# Designing a minibinder for a cyclic nucleotide-binding domain

The surface this binder covers runs along the target's C-terminal helices and onto neighbouring strands and loops, mixing nonpolar patches with charged side chains. The target is a cyclic nucleotide-binding domain-containing protein from Chloroflexota, and the binder has 71 residues and two helices.

Target sequence: MVSPELLRRYPFFSGLDEERLVFLAKAAQEDSVAAGEYFFRDGDTLNNLYILMDGEVAITATLPTKGREIVLSSINPGEVFAWSALVPPYQATSAAKAVSPCRVVALDCAPLRTRFAEDHTFGYVIMAQLAQVMRDRIRAMRMETIACLAD

Starting binder: MEELYENIENEVYEFDDQLKRLSIQRYEIRDAEDPEERKALIKAYKRDFRELDDIAEELIRFADEEKEEEE

The predicted pose of the binder on its target:
């Protein structure tokens, strides 16, 4: 459990009334992960969605043809990752690695999935916030594309 | 309503998968030595990027519609 005020610091939780924010706070924990350790690997069942409080996380994949691990994206403080914990089949399509010592909010998605089945409006509000995260990710990817193609 | 929610869930999953594919494609573009191969890879990347953009726009529309109906 974390304080609801901790969650209010992050845009992902905007637009929630007090009751729903308290529900999320009860399902959340603060956690620390050492540099070099993985939050999860490709194919793992995902139980948590994470918000990065401090540190840096790399989302990685293994190239099919070379077996080499490559960085797909970097997660900075304030950003959300592992949102596939919220949607079937609740499995990681990539890995997440702590590049530095990290502090996170780990949101247990099991009670969320149950609650969203009973309250689809709550689920839609969360999916709306996730859609904004995705829009931000597309903007960042456009910048990466420009850099890639300019070389 | 339940069908709409399931569609949103599928779009979120597809978005995540497309992010991975596009990132791998960028590495392939950088590694390509043959100019014709590089050109074909860039063309495929631009097409797939447009599909990602469409997914995100659809998710935002679904979320906006549901929020307007909440009372």
């Amino acid at each position: 459990m974390v304080s609801p005020e901790l969650l209010r610091r992050y845009p992902f939780f905007s637009g929630l009334d007090e009751e729903r924010l308290v529900f999320l706070a009860k399902a959340a924990q603060e956690d620390s992960v050492a540099a070099g350790e993985y939050f999860f690997r490709d194919g793992d069942t995902l139980n948590n969605l994470y918000i990065l409080m401090d540190g840096e996380v790399a989302i990685t994949a293994t190239l099919p043809t070379k077996g080499r691990e490559i960085v797909l994206s970097s997660i900075n403080p304030g950003e959300v990752f592992a949102w596939s914990a919220l949607v079937p089949p609740y499995q990681a399509t990539s890995a997440a690695k702590a590049v530095s010592p990290c502090r996170v909010v780990a949101l247990d998605c099991a009670p969320l999935r149950t609650r969203f089945a009973e309250d689809h409006t709550f689920g839609y509000v969360i999916m709306a916030q996730l859609a904004q995260v995705m829009r931000d990710r597309i903007r960042a990817m456009r910048m990466e594309t420009i850099a890639c193609l300019a070389d | 309503m339940e069908e709409l929610y399931e569609n949103i869930e599928n779009e979120v999953y597809e978005f995540d998968d497309q992010l991975k594919r596009l990132s791998i494609q960028r590495y392939e573009i950088r590694d390509a030595e043959d100019p014709e191969e590089r050109k074909a890879l860039i063309k495929a990347y631009k097409r797939d990027f447009r599909e990602l953009d469409d997914i995100a726009e659809e998710l935002i529309r679904f979320a906006d519609e549901e929020k307007e109906e909440e009372e």

All structures and binding changes here are computed rather than measured. Each candidate is built on the best design so far and compared with it, and edits always refer to the binder.

## F15L and Y27E

Is F15L with Y27E predicted to enhance affinity, reduce it or leave it unchanged? Unchanged, so neither edit is kept. L15 still meets target M134 and I138 but no longer reaches W83. E27 trades a hydrogen bond to the target's V71 backbone for a salt bridge with R68, possibly an even exchange.

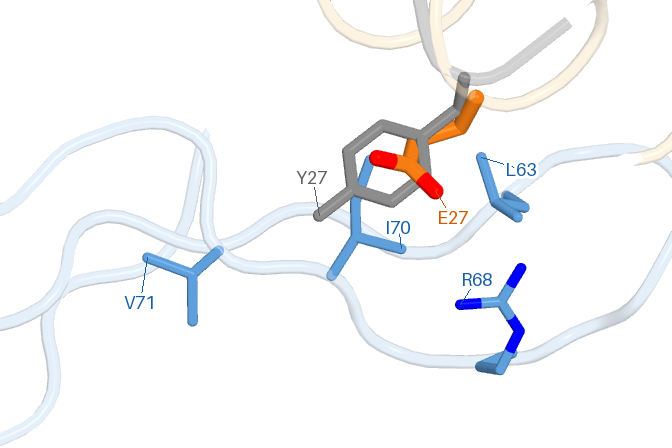
Y27E beside target L63, R68, I70 and V71, with the old side chain gray, the new one orange and target residues blue. These views use one predicted model apiece and draw its polar contacts as dashes; only those that persist from model to model count as bonds in the text.

## K20E, I60L and E66Q

Do you agree that K20E, I60L and E66Q improve predicted binding? Disagree; it is about equal, and the starting design stays. E20 replaces a salt bridge to target D42 with a like-charge approach. L60 adds contact with target A131, perhaps compensating, while Q66 remains against Y124.

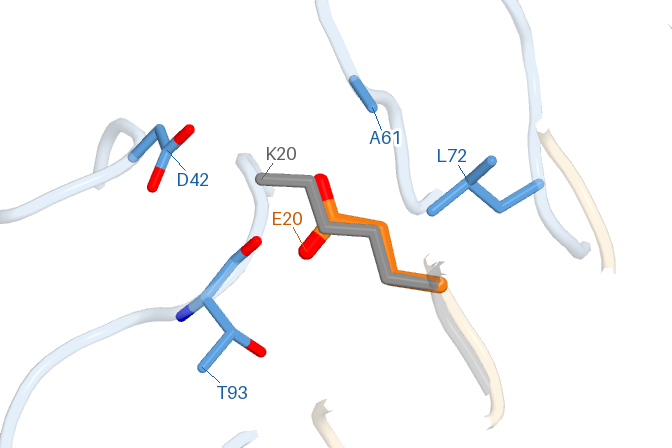
K20E with target D42, A61, L72 and T93.

## F15L and D53L

Would ordering F15L with D53L give a better binder? Yes, a far better one by prediction, and both edits carry forward. L15 only grazes target M134, while L53 gives up a salt bridge to R142 and brushes I138. These lighter contacts do not explain the gain. Since F15L also appears in a neutral candidate, D53L may matter more, but it is never tested alone.

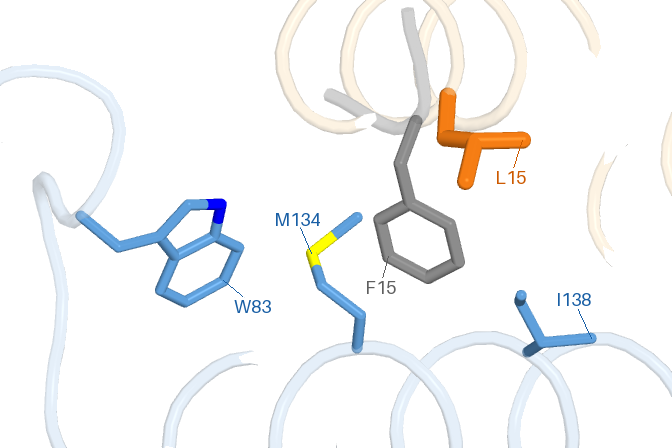
F15L with target W83, M134 and I138.

## R30E, E66W and K67I

How would you classify R30E, E66W and K67I? Strongly affinity-reducing in the model, so they are discarded. Beforehand, E66 hydrogen-bonds to target Y124, K67 lies near R135 and R30 grazes C148. The candidate cannot be placed reliably on the target, leaving the cause unclear.

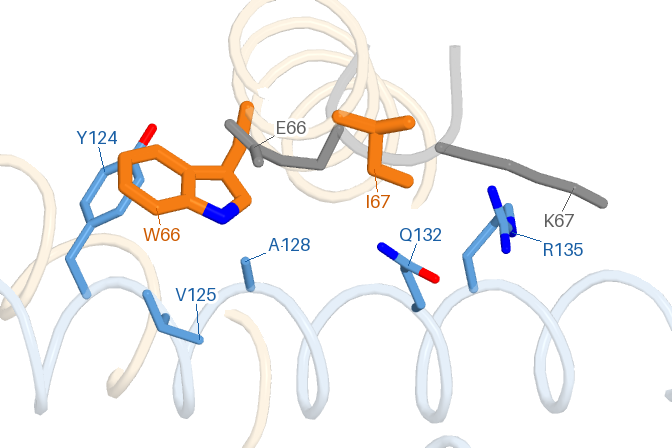
E66W and K67I, laid onto the earlier design's pose, with target Y124, V125, A128, Q132 and R135.

## I8V, D16I and F49N

Is it fair to claim that I8V, D16I and F49N make a better binder? Yes, it is predicted to bind better and becomes the best design so far. I16 loses aspartate's hydrogen bond to target T93 but lies against W83 and M134, plausibly a better match for that nonpolar patch. V8 nestles against target Y124 and M127, and N49 replaces an aromatic ring with a hydrogen bond to the I138 backbone. No single edit can take the credit.

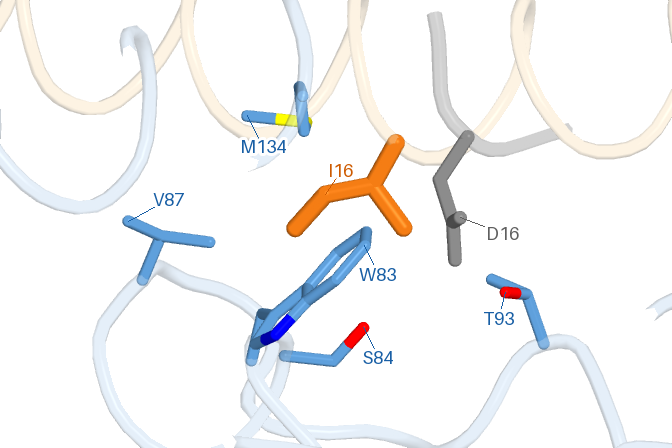
D16I with target W83, S84, V87, T93 and M134.

## E57V, E70Y and E71L

Would a design with E57V, E70Y and E71L be an upgrade? No, it is predicted to bind far worse and is dropped. V57 loses the salt bridge to target R139, Y70 loses the hydrogen bonds to T121, and L71 finds no lasting partner. Removing polar bonds without gaining nonpolar burial is a likely cost.

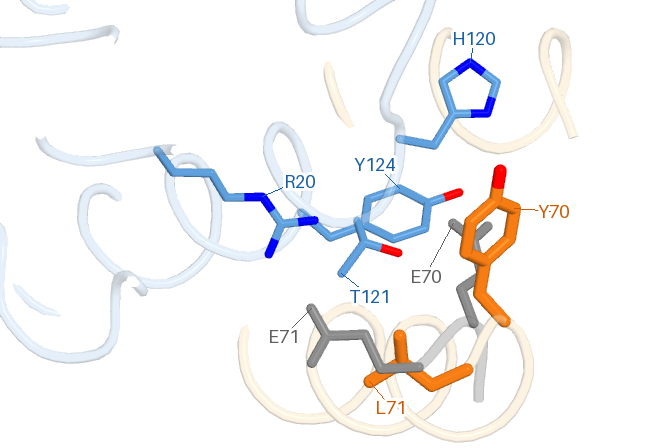
E70Y and E71L with target R20, H120, T121 and Y124.

## L15F, I42L and K46E

Do L15F, I42L and K46E raise, lower or preserve affinity? They lower computed affinity and are not kept. F15 reaches target I138 as well as M134, but binder L19 loses M134, suggesting that the ring competes with its neighbour. L42 still meets target L149, while E46 loses the backbone hydrogen bond to R142.

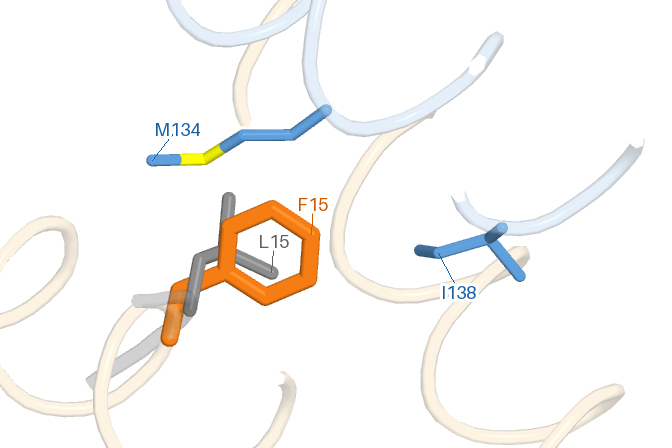
L15F with target M134 and I138.

## L19A, L52I and E71D

Does the claim that L19A, L52I and E71D improve binding hold? No; predicted binding is worse, and they are set aside. L19 fills the space among target W83, M134, R137 and M141, which alanine is probably too short to occupy. I52 retains target I138, and D71 loses only a glancing contact with T121.

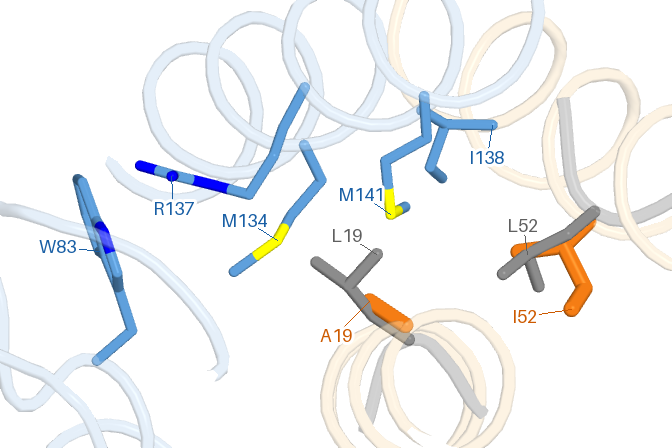
L19A and L52I with target W83, M134, R137, I138 and M141.

## L52A and A56P

Would ordering L52A with A56P buy tighter binding? No, the prediction is weaker binding, so both are rejected. Position 52 still touches target I138 and position 56 still touches R135, so the edited contacts explain little. Alanine offers less nonpolar surface, and proline may distort the second helix.

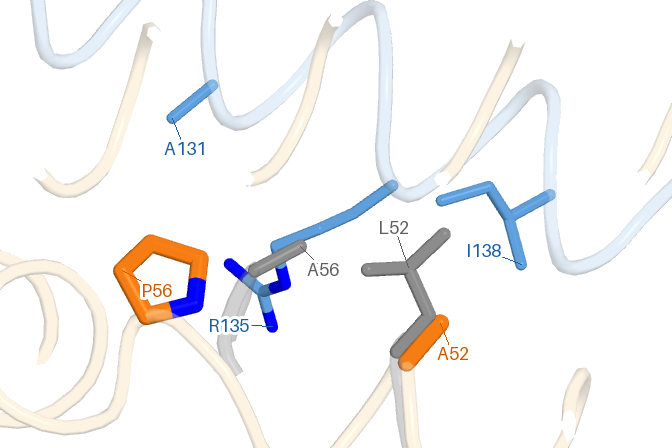
A56P and L52A with target A131, R135 and I138.

## E9Q, I16V and E57Q

Are E9Q, I16V and E57Q enhancing, reducing or neutral? They reduce modelled affinity and go no further. Q9 leaves target P88 and hydrogen-bonds to the L86 backbone, while V16 keeps W83 and M134. Uncharged Q57 loses target R135 and R139. The binder also shifts, pulling its Y5 off target H120 and Y124, so the penalty may be spread out.

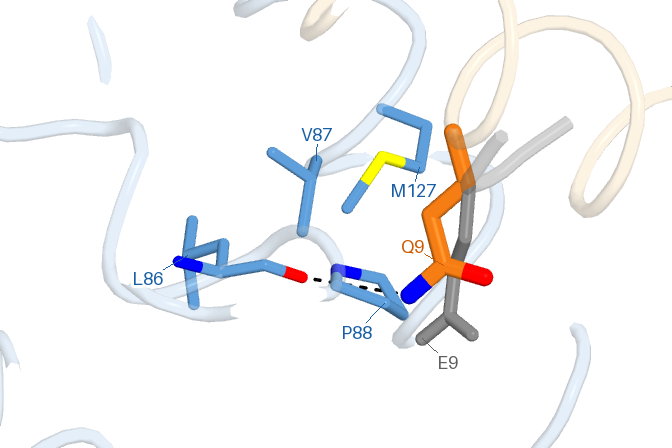
E9Q with target L86, V87, P88 and M127.

## I42F, A63I and D64K

Would you accept that I42F, A63I and D64K strengthen binding? Agree, the model favors them, and all three carry forward. A63 meets only target A128, whereas I63 also reaches Y124 and M127, plausibly filling spare nonpolar space. F42 exchanges target L149 for T145, and K64 skims Q132. Binder R30 and E57 gain salt bridges to target E144 and R135, respectively, so several changes may contribute.

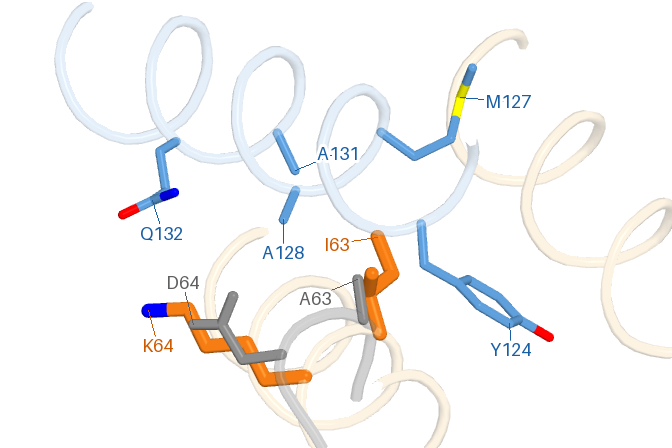
A63I and D64K with target Y124, M127, A128, A131 and Q132.

## E9M and L19F

Would E9M with L19F deliver a better binder? No, an equivalent one by prediction, so neither is adopted. M9 adds target M127 to V87 and P88. F19 gives up target W83 but gains R137 and I138, suggesting that this site accepts another large nonpolar side chain.

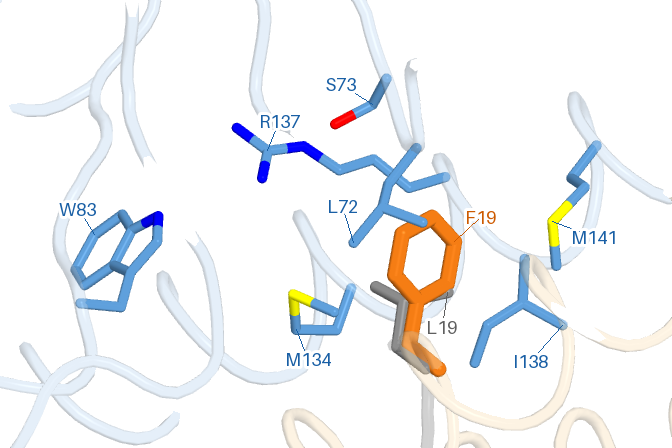
L19F with target L72, S73, W83, M134, R137, I138 and M141.

## D31G, L52G and A56Y

Which way do D31G, L52G and A56Y move affinity, if at all? Down, in the prediction, and they are discarded. G31 loses the salt bridge to target K66, and G52 hardly reaches I138. Y56 adds target A131, but that may not offset these losses or glycine's tendency to loosen helices.

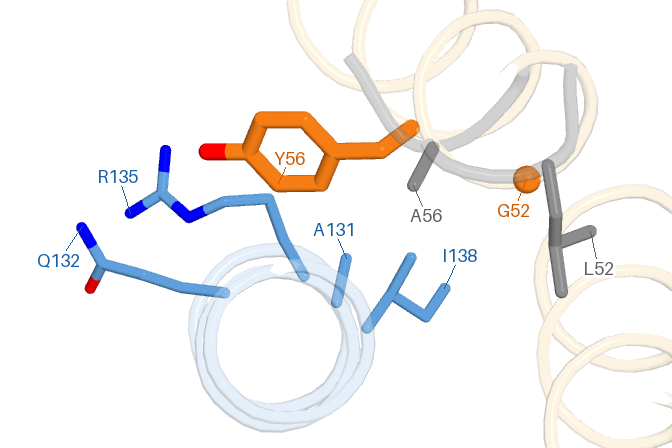
A56Y and L52G with target A131, Q132, R135 and I138.

## K20T, R26A and Y27V

Is it true that K20T, R26A and Y27V bind better together? No; computed binding is about equal, and nothing carries forward. T20 and A26 give up salt bridges to target D42 and E144, although T20 still hydrogen-bonds to T93. V27 loses its link to target R68 but lies against I70 and L72. These polar contacts appear dispensable, perhaps because water competes for them.

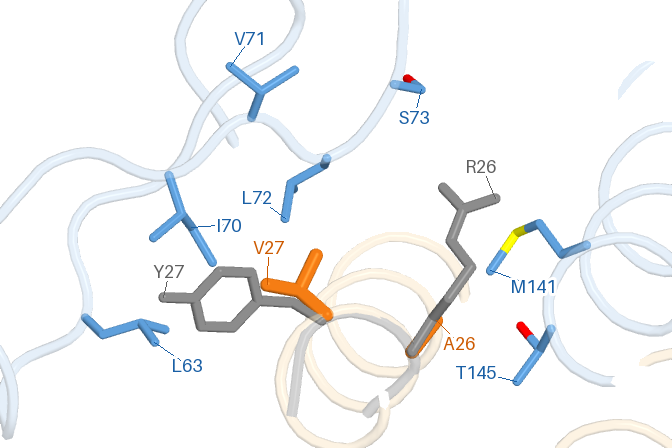
Y27V and R26A with target L63, I70, V71, L72, S73, M141 and T145.

## K20Y, Y45M and I60K

Would ordering K20Y, Y45M and I60K improve on the best design so far? No, predicted binding is far worse, and they are dropped. Y20 loses target D42 and T93, and M45 cannot keep the hydrogen bond to T145. K60 leaves the site at target A131, Q132 and R135, where a charge may fit poorly. Earlier candidates tolerate losing the D42 bridge, so that loss alone is an unlikely explanation.

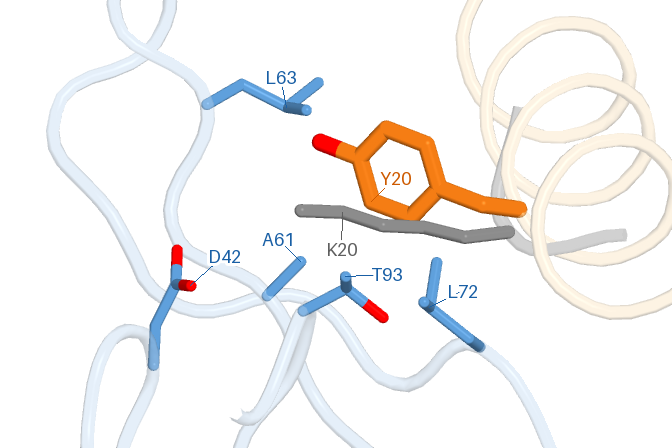
K20Y with target D42, A61, L63, L72 and T93.

## E9M, N49L and E57D

Do E9M, N49L and E57D help, harm or leave binding alone? They harm modelled binding and are not retained. M9 again reaches target M127, as in a neutral candidate, which points toward the other edits. L49 gains nonpolar contact but loses the hydrogen bond to the target's I138 backbone. The shorter D57 pairs with target R135 but no longer with R139.

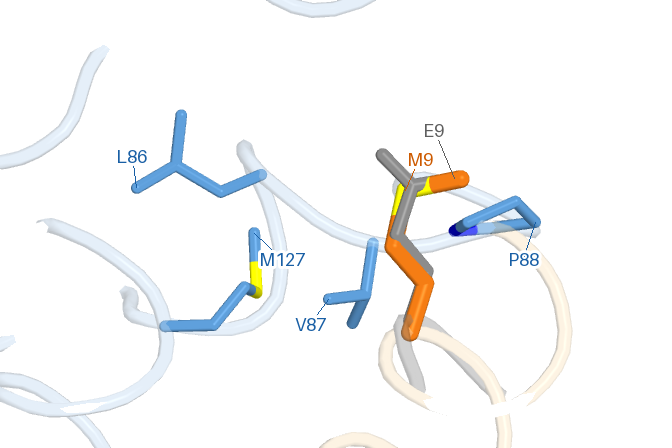
E9M with target L86, V87, P88 and M127.

## L22Q and L52F

Do you agree that L22Q with L52F makes a stronger binder? Disagree; it is expected to bind worse and is set aside. Q22 moves from target M141 to I138, bringing a polar amide to a nonpolar patch. F52 adds target M134, but its bulk may disturb the fit.

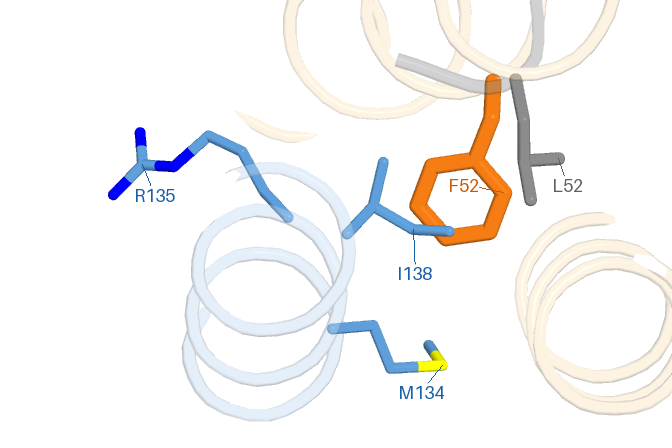
L52F with target M134, R135 and I138.

## L15I, I29S and K67R

Would choosing L15I, I29S and K67R give a better binder? No, the prediction is equivalent, so the best design so far stands. I15 keeps target M134 and R67 keeps Y124 and V125, as suits conservative edits. S29 loses target L149, suggesting that this peripheral contact matters little.

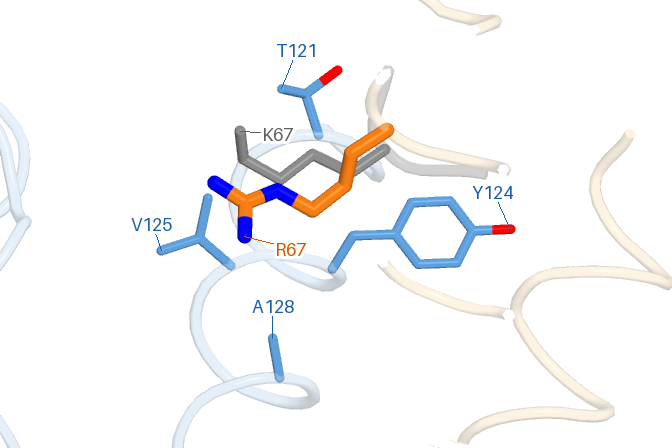
K67R with target T121, Y124, V125 and A128.

## The final design

The overall best carries I8V, F15L, D16I, I42F, F49N, D53L, A63I and D64K. It is predicted to bind far better than the start, with a confidently modelled interface.

Final binder: MEELYENVENEVYELIDQLKRLSIQRYEIRDAEDPEERKALFKAYKRDNRELLDIAEELIRFIKEEKEEEE

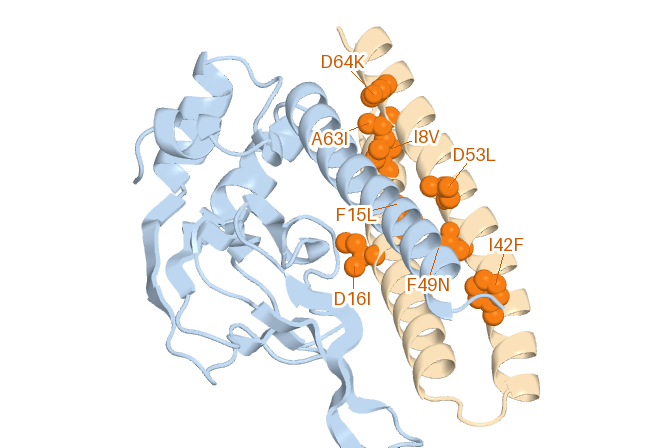
The final complex, with the target pale blue, the binder pale orange and side chains that differ from the start as orange spheres.

## What this target wants

The predictions favor nonpolar side chains along the target's helices, though the evidence comes from combined edits. Binder Y5, V8, V12 and I63 cover the region around target Y124 and M127. Binder L15, I16, L19 and L22 cover W83, M134 and M141, while L52, L53 and I60 follow the stretch from A131 to I138. Medium aliphatic residues suit most of these sites, and position 19 also appears to accept phenylalanine.

Selected polar contacts are favored too: binder N49 with the target's I138 backbone, and E57 with R135 and R139. Every candidate replacing E57 or L52 has weaker predicted binding. Binder positions 20, 26, 27 and 29 appear more forgiving.

The predictions argue against shrinking binder position 19 to alanine, placing lysine at 60, putting proline or glycine within the helices, and replacing the charged C-terminal residues with bulky nonpolar ones.